# Reading a nanobody interface on an HPt domain, mutation by mutation

The binder covers one side of a helical protein. The middle of that surface is greasy, and charged residues of both signs lie around it, so a good partner has to offer oily side chains in some places and the right charge in others. The target is a histidine-containing phosphotransfer (HPt) domain protein from Oligoflexales, and HPt domains relay phosphoryl groups in bacterial signalling. The binder is a nanobody, whose three loops (CDR1, CDR2 and CDR3) do most of the touching.

Target sequence: MSVAVRKEQFEDHPILDAAKLQSIKDLADGDDEFFSELTDLFFERAPLLLGEMQSSLSEADAGKFERSSHALKGTSGNLGAMKMMKICEELETMGRNNSLDGAQDLLDELQQIYPLTEKELKDHWL

Starting binder sequence: QVQLQESGGGLVQAGGSLRLSCAASGSTDNIFYVGWYRQAPGKQREFVAISMDDFGTAAGSVKGRFTISRDNAKNTVYLQMNSLEPEDTAVYYCNVEVDYKEYWGQGTQVTVSA

This is the structural model for those sequences.
């Protein structure tokens, strides 16, 4: 699948699911620290997991790639980071199937999406 | 794919304590959140407490009295309820989200007598 086709596949997914984020903030009303602790954990974990995904891909370790993709998928889904979550879901499937052709292009896209996700959280939700 | 079993409900006098448990089984990888809700007769179900990752919060009306916690080794979530009041009487439901899908338990009755 070409890079252009994969980019179109994810265009319909927002960077952040505003409805999910608003529902989390509504539950945390009066507990501002709860929401900020969740986002701080995401900012801490996501770069580490991206690094693990890159190293496992470079080593052609599909099992480790699957597990780190799965972990980032979960962390992203927790905060409604929808675009990251969907890319991680595809990368997880590639690792599970031991079929890593094209994974570097998607990981490169994911690495570009993360700072946009971080910025949107910091600018509009914190 | 996920099954939830609540326990620990019962009858307690005002001022007393109960600990509710919610045991999760099935495909429990990637639990996004675990929550407790309650519903009194004739009322809408209302939020009680939620745990997301390692952090939790509770509704204002029960904050300081109710605490949510997890034991990930047992796939079990707890709601510690202290200083119970008659208005806490309700059926308590646990709820989890796994990969954007919600699952609910059958509920456990808590009755607080004056």
């Amino acid at each position: 699948m070409s890079v252009a086709v994969r980019k179109e596949q994810f265009e319909d997914h927002p960077i952040l699911d505003a409805a999910k984020l608003q529902s989390i903030k509504d539950l945390a009303d009066g507990d501002d620290e709860f929401f900020s602790e969740l986002t701080d954990l995401f900012f801490e974990r996501a770069p580490l997991l991206l690094g693990e995904m890159q190293s496992s891909l470079s080593e052609a370790d599909a099992g480790k790639f699957e597990r780190s993709s799965h972990a980032l998928k979960g962390t992203s889904g927790n905060l409604g980071a929808m675009k990251m979550m969907k890319i991680c879901e595809e990368l997880e499937t590639m690792g599970r199937n031991n079929s890593l052709d094209g994974a570097q292009d998607l990981l490169d896209e994911l690495q570009q999406i993360y700072p946009l996700t971080e910025k949107e959280l910091k600018d509009h939700w914190l | 794919q996920v099954q939830l079993q609540e326990s620990g409900g019962g009858l307690v006098q005002a001022g007393g304590s109960l600990r509710l448990s919610c045991a999760a089984s099935g495909s429990t990888d990637n639990i996004f959140y675990v929550g407790w809700y309650r519903q009194a007769p004739g009322k809408q179900r209302e939020f009680v407490a939620i745990s997301m990752d390692d952090f939790g919060t509770a509704a204002g009306s029960v904050k300081g009295r109710f605490t949510i916690s997890r034991d990930n080794a047992k796939n079990t979530v707890y709601l510690q309820m202290n200083s119970l009041e008659p208005e806490d009487t309700a059926v308590y439901y646990c709820n989890v989200e796994v990969d954007y899908k919600e699952y609910w338990g059958q509920g456990t009755q808590v009755t607080v007598s004056a």

Every structure and every outcome here was computed; no binding was measured.

Residues are numbered sequentially along each chain. In the starting model, the binder's Phe55, in CDR2, lay against the target's Phe34, Glu37, Leu38 and Leu41. Nearby, the binder's Asp53 formed a salt bridge with the target's Arg45. In CDR3, the binder's Glu97 paired with the target's Lys20, and Tyr100 covered Lys20, Met82 and Met85. Each mutant was compared with the incumbent, the best design so far.

## 1. Y33A + Y100R

Following Y33A + Y100R, predicted binding to the target was greatly reduced, and the starting design stayed the incumbent. Tyr33, in CDR1, had made only slight contact with the target's Asn78, while Tyr100 lay over Lys20, Met82 and Met85. The mutant could not be placed reliably, so its new contacts can't be read. One likely factor is that Arg100 brought positive charge close to the target's Lys20.

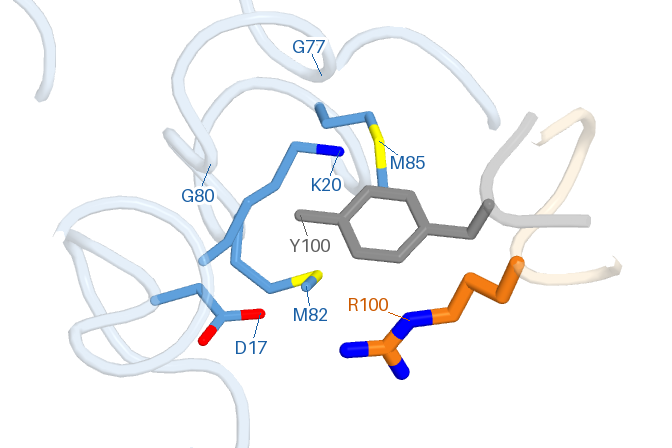
Y100R near the target's Asp17, Lys20, Gly77, Gly80, Met82 and Met85, with the old side chain gray, the new one orange and target residues blue. Dashes in these pictures mark polar contacts in a single prediction; some don't hold up in repeat predictions, and the text doesn't count them.

## 2. F55M + D99Y

So, the F55M + D99Y mutant versus the incumbent: they were predicted to bind about the same, and the incumbent was kept. Met55 touched the same four target residues as Phe55 had, presumably because it too is large and nonpolar. In CDR3, Asp99 had only grazed the target's Lys73, whereas Tyr99 hydrogen-bonded to Glu89. The binder's Asp53 also gained a hydrogen bond to Thr75, yet neither addition improved the ranking.

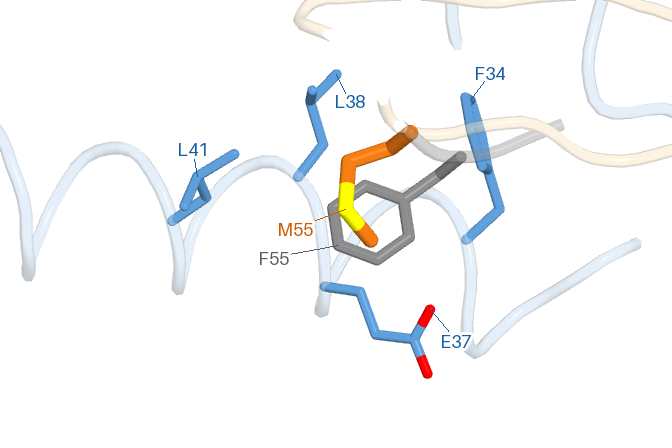
F55M beside the target's Phe34, Glu37, Leu38 and Leu41.

## 3. M52A + D54E

With M52A + D54E, the binder was predicted to bind the target more readily, and this mutant became the incumbent. Both positions are in CDR2. Met52 had touched the target's Ile24, Phe34, Leu38 and Asn78, while Ala52 kept only Phe34. Glu54 made no lasting contact. Elsewhere, the binder's Phe32 moved off Gly77 onto Leu38 and Leu41, and Tyr33 hydrogen-bonded to the backbone of Asn78. The smaller Ala52 may have made room for that shift, though the two mutations were not separated.

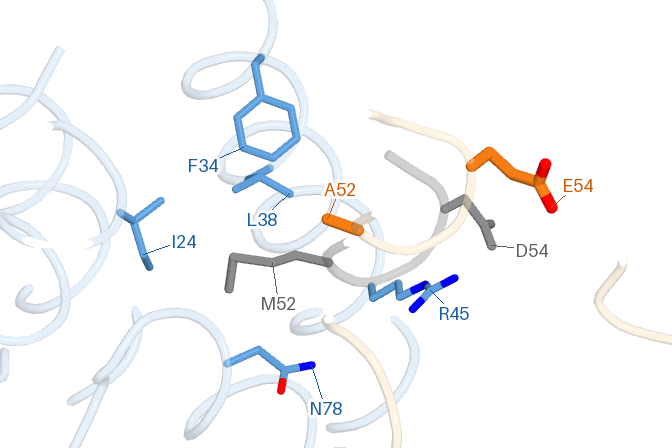
M52A and D54E near the target's Ile24, Phe34, Leu38, Arg45 and Asn78.

## 4. D29N + F55S

It would seem that D29N + F55S left predicted affinity for the target much lower, so the incumbent stood. Residue 29, in CDR1, had no lasting contact before or after. Phe55 had rested on the target's Phe34, Glu37 and Leu41; Ser55 kept only a hydrogen bond to Glu37. The binder also shifted, and its Asn30 and Thr57 lost their hydrogen bonds to His70 and Asp31. A small polar serine probably could not replace the greasy contact of phenylalanine.

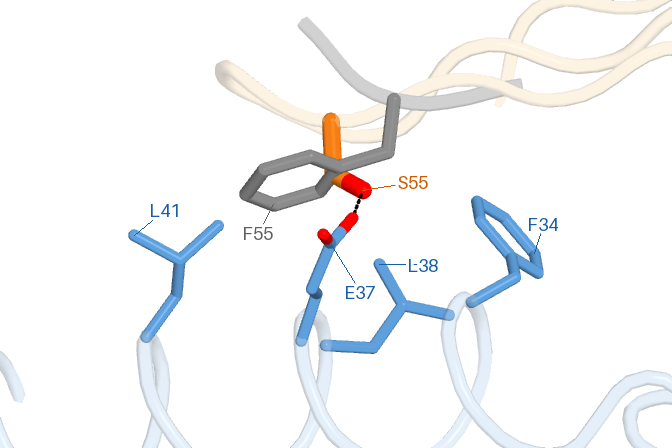
F55S beside the target's Phe34, Glu37, Leu38 and Leu41.

## 5. D53Q + T57R

Introducing D53Q + T57R into the binder raised its predicted affinity for the target, and the mutant became the incumbent. Both residues are in CDR2. Asp53 gave up its salt bridge with the target's Arg45, and Gln53 lay against Leu38 and Leu41 instead. Thr57 had hydrogen-bonded to Asp31 and touched Phe34; Arg57 formed salt bridges with both Asp31 and Glu37 and also reached Ala28. The new positive charge facing two acids is a plausible source of the gain, but the binder shifted too, and D53Q was not tested apart.

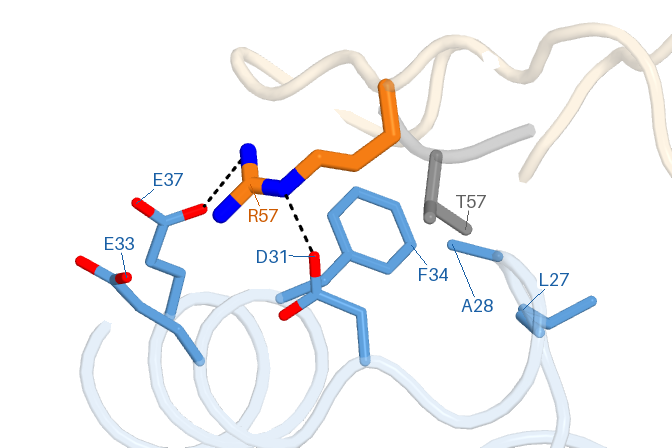
T57R among the target's Leu27, Ala28, Asp31, Glu33, Phe34 and Glu37.

## 6. D29L + A52L

For predicted binding to the target, D29L + A52L was strongly detrimental, and the incumbent was retained. Asp29 had only brushed the target's His70, and Leu29 made no lasting contact. Ala52 had sat against Phe34; Leu52 touched Leu38 instead. The binder's Phe32 lost both Ile24 and Leu38. The bulkier Leu52 may have crowded that aromatic ring, although D29L could also have contributed.

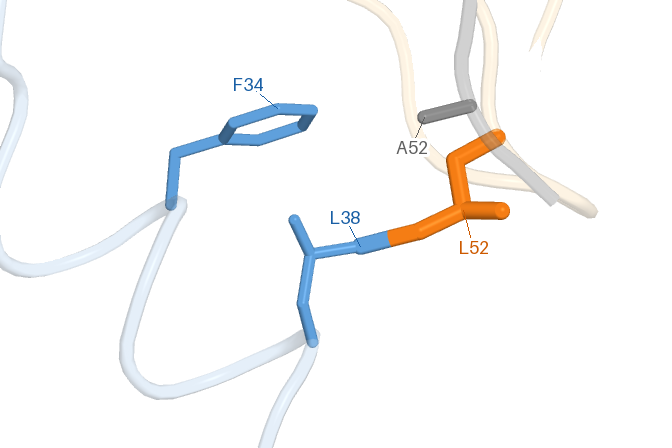
A52L beside the target's Phe34 and Leu38.

## 7. E54L + R57N

Following E54L + R57N, predicted binding to the target was greatly reduced, and the incumbent stayed. In the incumbent, Glu54 formed a salt bridge with the target's Arg45, and Arg57 paired with Asp31 and Glu37. Both replacements are uncharged, so neither could make those pairings, which probably mattered. The mutant itself had no dependable placement.

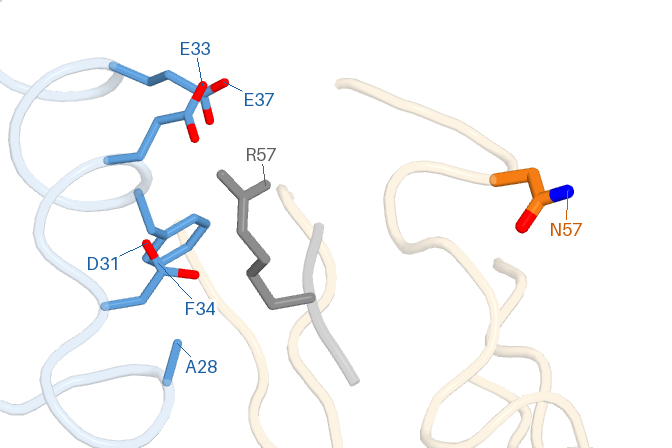
R57N near the target's Ala28, Asp31, Glu33, Phe34 and Glu37.

## 8. Y33N + E54K + F55Y + E97P

So, the Y33N + E54K + F55Y + E97P mutant versus the incumbent: the mutant was predicted to bind far more weakly and was dropped. Tyr33 had touched the target's Leu27; Asn33 hydrogen-bonded to Asn78. Lys54 lost the salt bridge to Arg45, and Pro97 lost the one to Lys20. Tyr55 kept Glu37 but gave up Phe34, Leu38 and Leu41, touching Glu33 instead. The binder shifted as well. Losing two acidic partners for the target's basic residues likely hurt, but four mutations at once leave the blame shared.

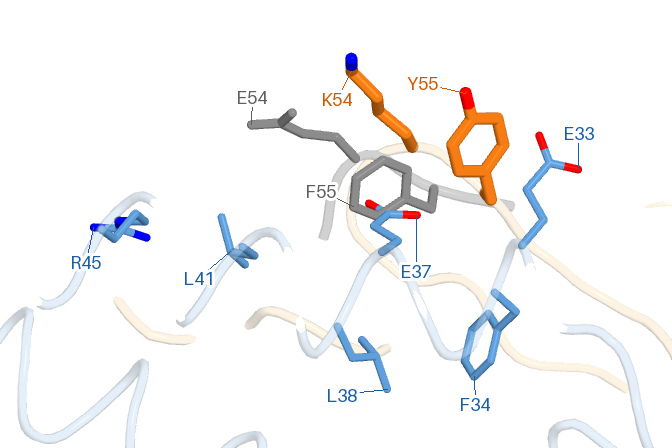
F55Y and E54K near the target's Glu33, Phe34, Glu37, Leu38, Leu41 and Arg45.

## 9. R57D + Y100D

With R57D + Y100D, the binder was predicted to bind the target far less readily, and the incumbent held. Arg57 had paired with the target's Asp31 and Glu37; Asp57 placed a negative charge close to Asp31, where repulsion would be expected. Tyr100 had touched Gly77, Asn78 and Met85 and hydrogen-bonded to the backbone of Lys73, while Asp100 only skimmed Met85. A new hydrogen bond from the binder's Gln53 to Arg45 did not make up for this.

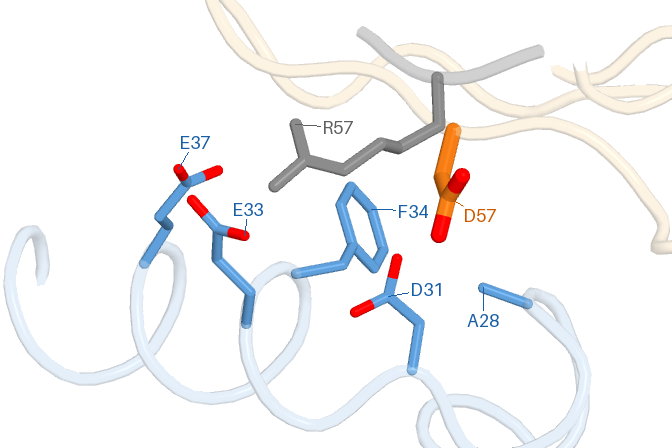
R57D facing the target's Ala28, Asp31, Glu33, Phe34 and Glu37.

## 10. I50Y + Q53W

It would seem that I50Y + Q53W left predicted affinity for the target much lower, and the incumbent stayed. Both residues are in CDR2. Ile50 had covered the target's Leu27 and Phe34, but Tyr50 kept only Phe34. Gln53 had rested on Leu38 and Leu41; Trp53 kept Leu41 and added Arg45 and Thr75. The binder's Arg57 also lost Ala28, and Tyr100 lost Asn78. These modest changes don't fully explain so large a drop.

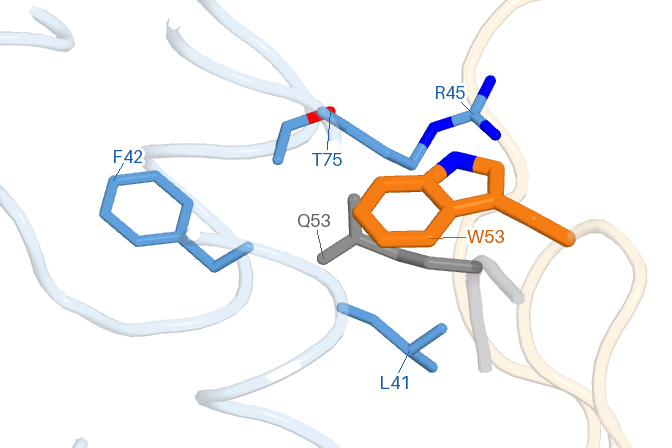
Q53W near the target's Leu41, Phe42, Arg45 and Thr75.

## 11. A52S + Y100A

Introducing A52S + Y100A into the binder greatly lowered its predicted affinity for the target, so the incumbent remained. Ser52 made weaker contact with the target's Phe34 than Ala52 had. Ala100 touched nothing lasting, where Tyr100 had reached Lys73, Gly77, Asn78 and Met85. The binder shifted, its Phe32 lost Ile24 and Leu38, and Tyr33 moved onto Ile24, Phe34 and Leu38. Alanine was probably too small to fill the place of tyrosine, though A52S may have played a part.

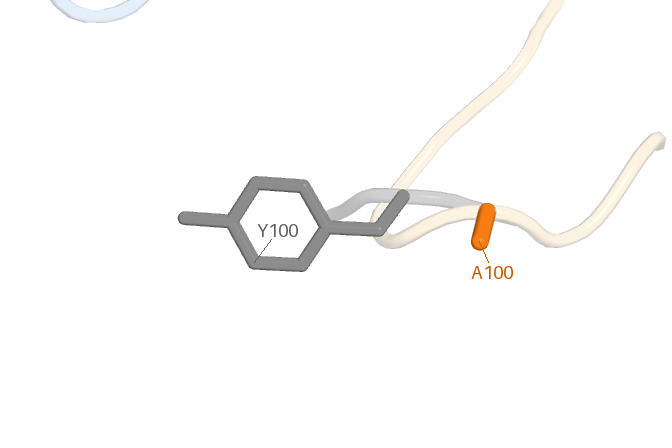
Y100A, with no target residue close enough to be drawn.

## 12. I50E + F55S

For predicted binding to the target, I50E + F55S was strongly detrimental, and the incumbent was unchanged. Ile50 had covered the target's Leu27 and Phe34, and Phe55 had covered Phe34, Glu37, Leu38 and Leu41. The mutant's placement was too uncertain to read. Putting a charged and a small polar side chain against a greasy surface probably cost much of the hold.

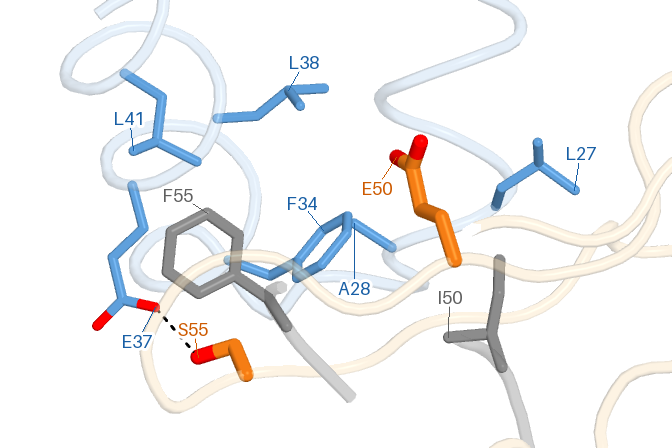
F55S and I50E near the target's Leu27, Ala28, Phe34, Glu37, Leu38 and Leu41.

## 13. F32A + Y33G + R57D + Y100F

Following F32A + Y33G + R57D + Y100F, predicted binding to the target was greatly reduced, and the incumbent stood. Phe32, in CDR1, had touched the target's Ile24, Leu38 and Asn78, and Tyr33 had touched Leu27. Arg57 had paired with Asp31 and Glu37, and Tyr100 had hydrogen-bonded to the backbone of Lys73. No trustworthy placement emerged. The mutant lost two aromatic side chains and reversed a useful charge, so the drop is unsurprising, but no single mutation can be blamed.

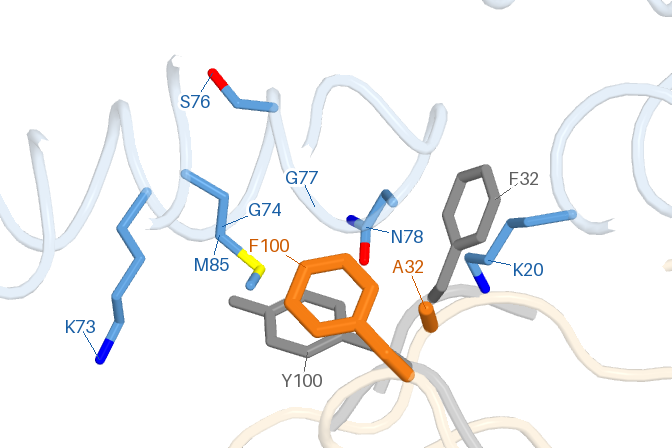
Y100F and F32A near the target's Lys20, Lys73, Gly74, Ser76, Gly77, Asn78 and Met85.

## 14. F55E + E97D

So, the F55E + E97D mutant versus the incumbent: the mutant was predicted to bind far more weakly and was set aside. Phe55 had rested on the target's Phe34, Glu37, Leu38 and Leu41, and Glu97 had paired with Lys20. Asp97 kept the negative charge on a shorter side chain. Glu55 put a second acid near Glu37 and beside greasy residues, which probably suited neither. The model gave no firm placement to confirm this.

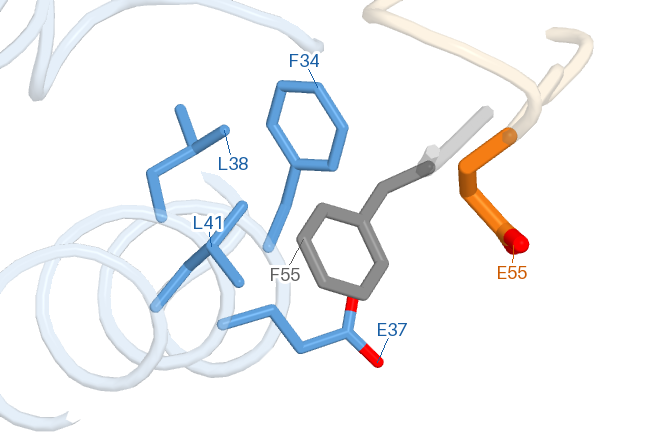
F55E beside the target's Phe34, Glu37, Leu38 and Leu41.

## 15. Q53L + F55L

With Q53L + F55L, the binder was predicted to bind the target less readily, though the loss was not among the large ones, and the incumbent stayed. Leu53 touched the target's Leu38 and Leu41, just as Gln53 had, and Leu55 kept all four contacts of Phe55. The visible change was in CDR3, where Tyr100 swapped Asn78 and Met85 for Lys20 and Met82. The contacts offer no clear reason for the loss.

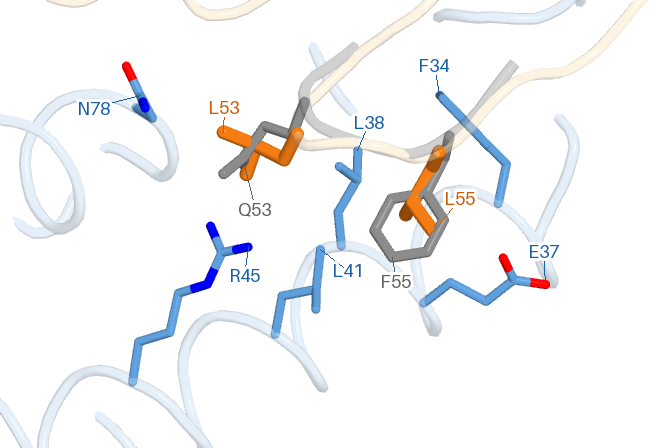
F55L and Q53L near the target's Phe34, Glu37, Leu38, Leu41, Arg45 and Asn78.

## 16. V34M + F55L + D99G + Y100L

It would seem that V34M + F55L + D99G + Y100L left predicted affinity for the target higher, and this mutant became the incumbent. Leu55 again kept all four contacts of Phe55. Leu100 held the target's Gly77 and Met85 but lost Asn78 and the hydrogen bond to the backbone of Lys73. Residues 34 and 99 made no lasting contact before or after. In CDR1, Asp29 gained a hydrogen bond to His70, and Asn30 gained contact with Gly74. These may have helped, but the gain can't be assigned to any one mutation.

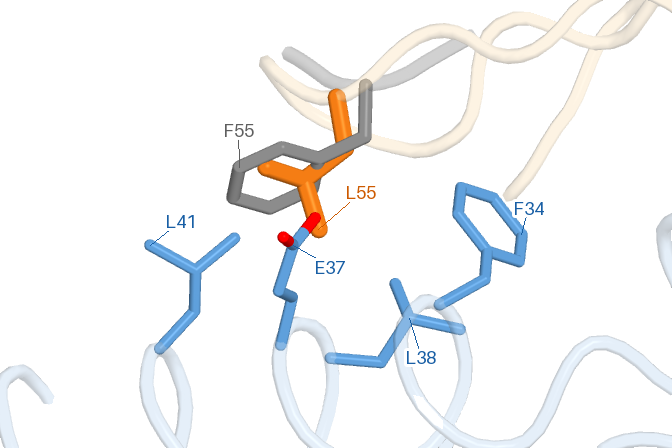
F55L beside the target's Phe34, Glu37, Leu38 and Leu41.

## 17. N30Y + E54Q + R57K + E97M

Introducing N30Y + E54Q + R57K + E97M into the binder greatly lowered its predicted affinity for the target, and the incumbent was kept. Asn30 had touched the target's Gly74 and hydrogen-bonded to Asn78; Tyr30 rested on His70. Gln54 lost the salt bridge to Arg45, and Met97 lost the one to Lys20. Lys57 still paired with Asp31 but no longer with Glu37. The loss of three charge pairings probably weighed most, though their shares are unknown.

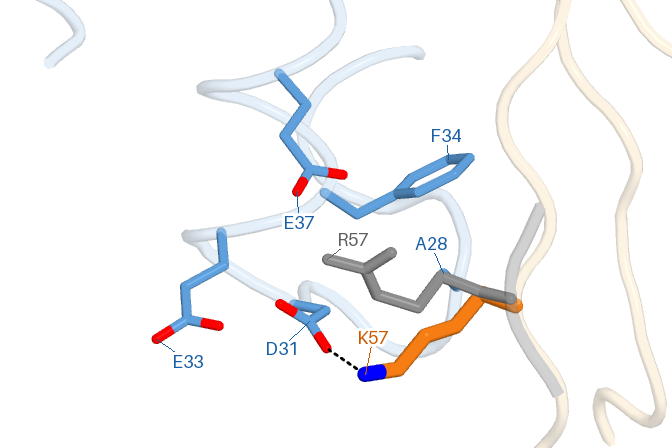
R57K near the target's Ala28, Asp31, Glu33, Phe34 and Glu37.

## 18. Q53M + R57G

For predicted binding to the target, Q53M + R57G was detrimental, though not drastically, and the incumbent stayed. Met53 made firmer contact with the target's Leu38, Leu41 and Arg45 than Gln53 had. Gly57, with no side chain, kept only a light touch on Phe34 and lost both salt bridges, to Asp31 and Glu37. That loss probably outweighed whatever Met53 added.

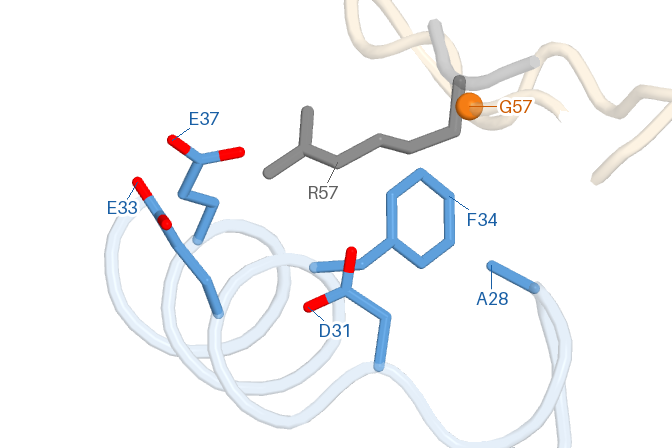
R57G near the target's Ala28, Asp31, Glu33, Phe34 and Glu37.

## 19. L55F + G56N

Following L55F + G56N, predicted binding to the target was greatly reduced, and the incumbent was retained. Phe55 touched the same four target residues as Leu55. Gly56 had only skimmed Phe34, and Asn56 made no lasting contact. The binder shifted, however, and in CDR1 the hydrogen bonds from Asp29 to His70 and from Asn30 to Asn78 were lost. Why the binder moved is not clear from the contacts.

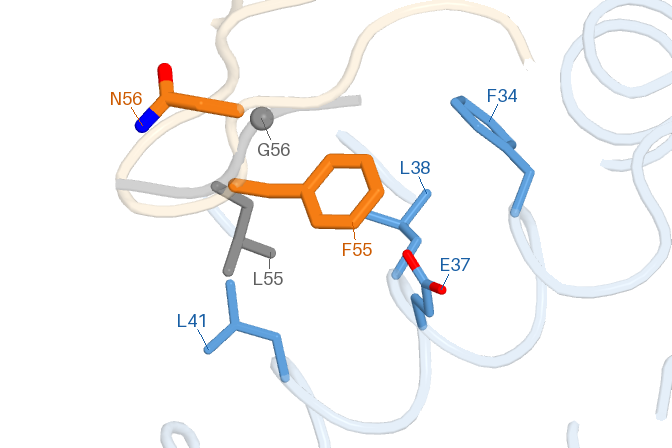
L55F and G56N near the target's Phe34, Glu37, Leu38 and Leu41.

## The best design

The overall best was the mutant from trial 16, which also carries M52A + D54E and D53Q + T57R from the earlier incumbents. It was predicted to bind far better than the starting design, with a confidently modelled interface.

Final binder sequence: QVQLQESGGGLVQAGGSLRLSCAASGSTDNIFYMGWYRQAPGKQREFVAISAQELGRAAGSVKGRFTISRDNAKNTVYLQMNSLEPEDTAVYYCNVEVGLKEYWGQGTQVTVSA

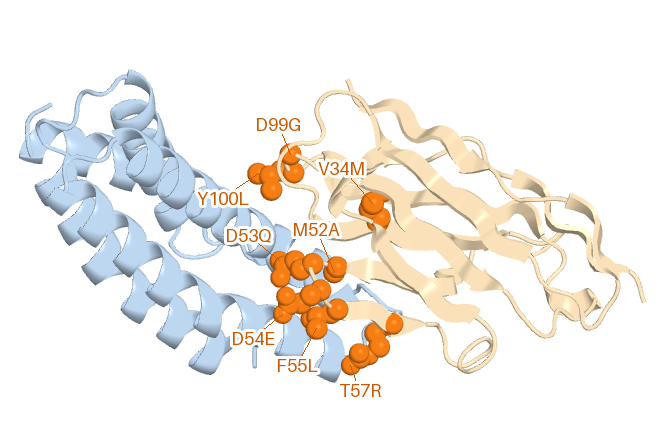
The whole final complex, with the target pale blue, the binder pale orange and side chains that differ from the start shown as orange spheres.

## What this target wants from a binder

The predictions favor a greasy CDR2 centre. Position 55 needs a sizeable nonpolar side chain against the target's Phe34, Leu38 and Leu41: serine, glutamate and tyrosine all came with large losses. Leucine, methionine and phenylalanine kept the contacts, but their ranking depended on the accompanying mutations. Position 50 favors isoleucine over tyrosine or glutamate, and position 52 favors small, nonpolar alanine.

Around that centre, charge should complement the target. The predictions favor arginine at 57, facing Asp31 and Glu37, and glutamate at 54 and 97, facing Arg45 and Lys20. Every replacement tried at these three positions, once those residues were in place, came with a loss. Aspartate at 57 is especially worth avoiding.

In CDR1, Phe32 and Tyr33 supply aromatic contact, and mutants that trimmed them fared badly. Position 100 favors a large side chain that can reach Gly77 and Met85; leucine is in the best design, while arginine, aspartate and alanine accompanied large losses. Larger hydrophobic residues at 53 brought no predicted gain.

Since mutations always came in groups, these are preferences to test one at a time, not settled rules.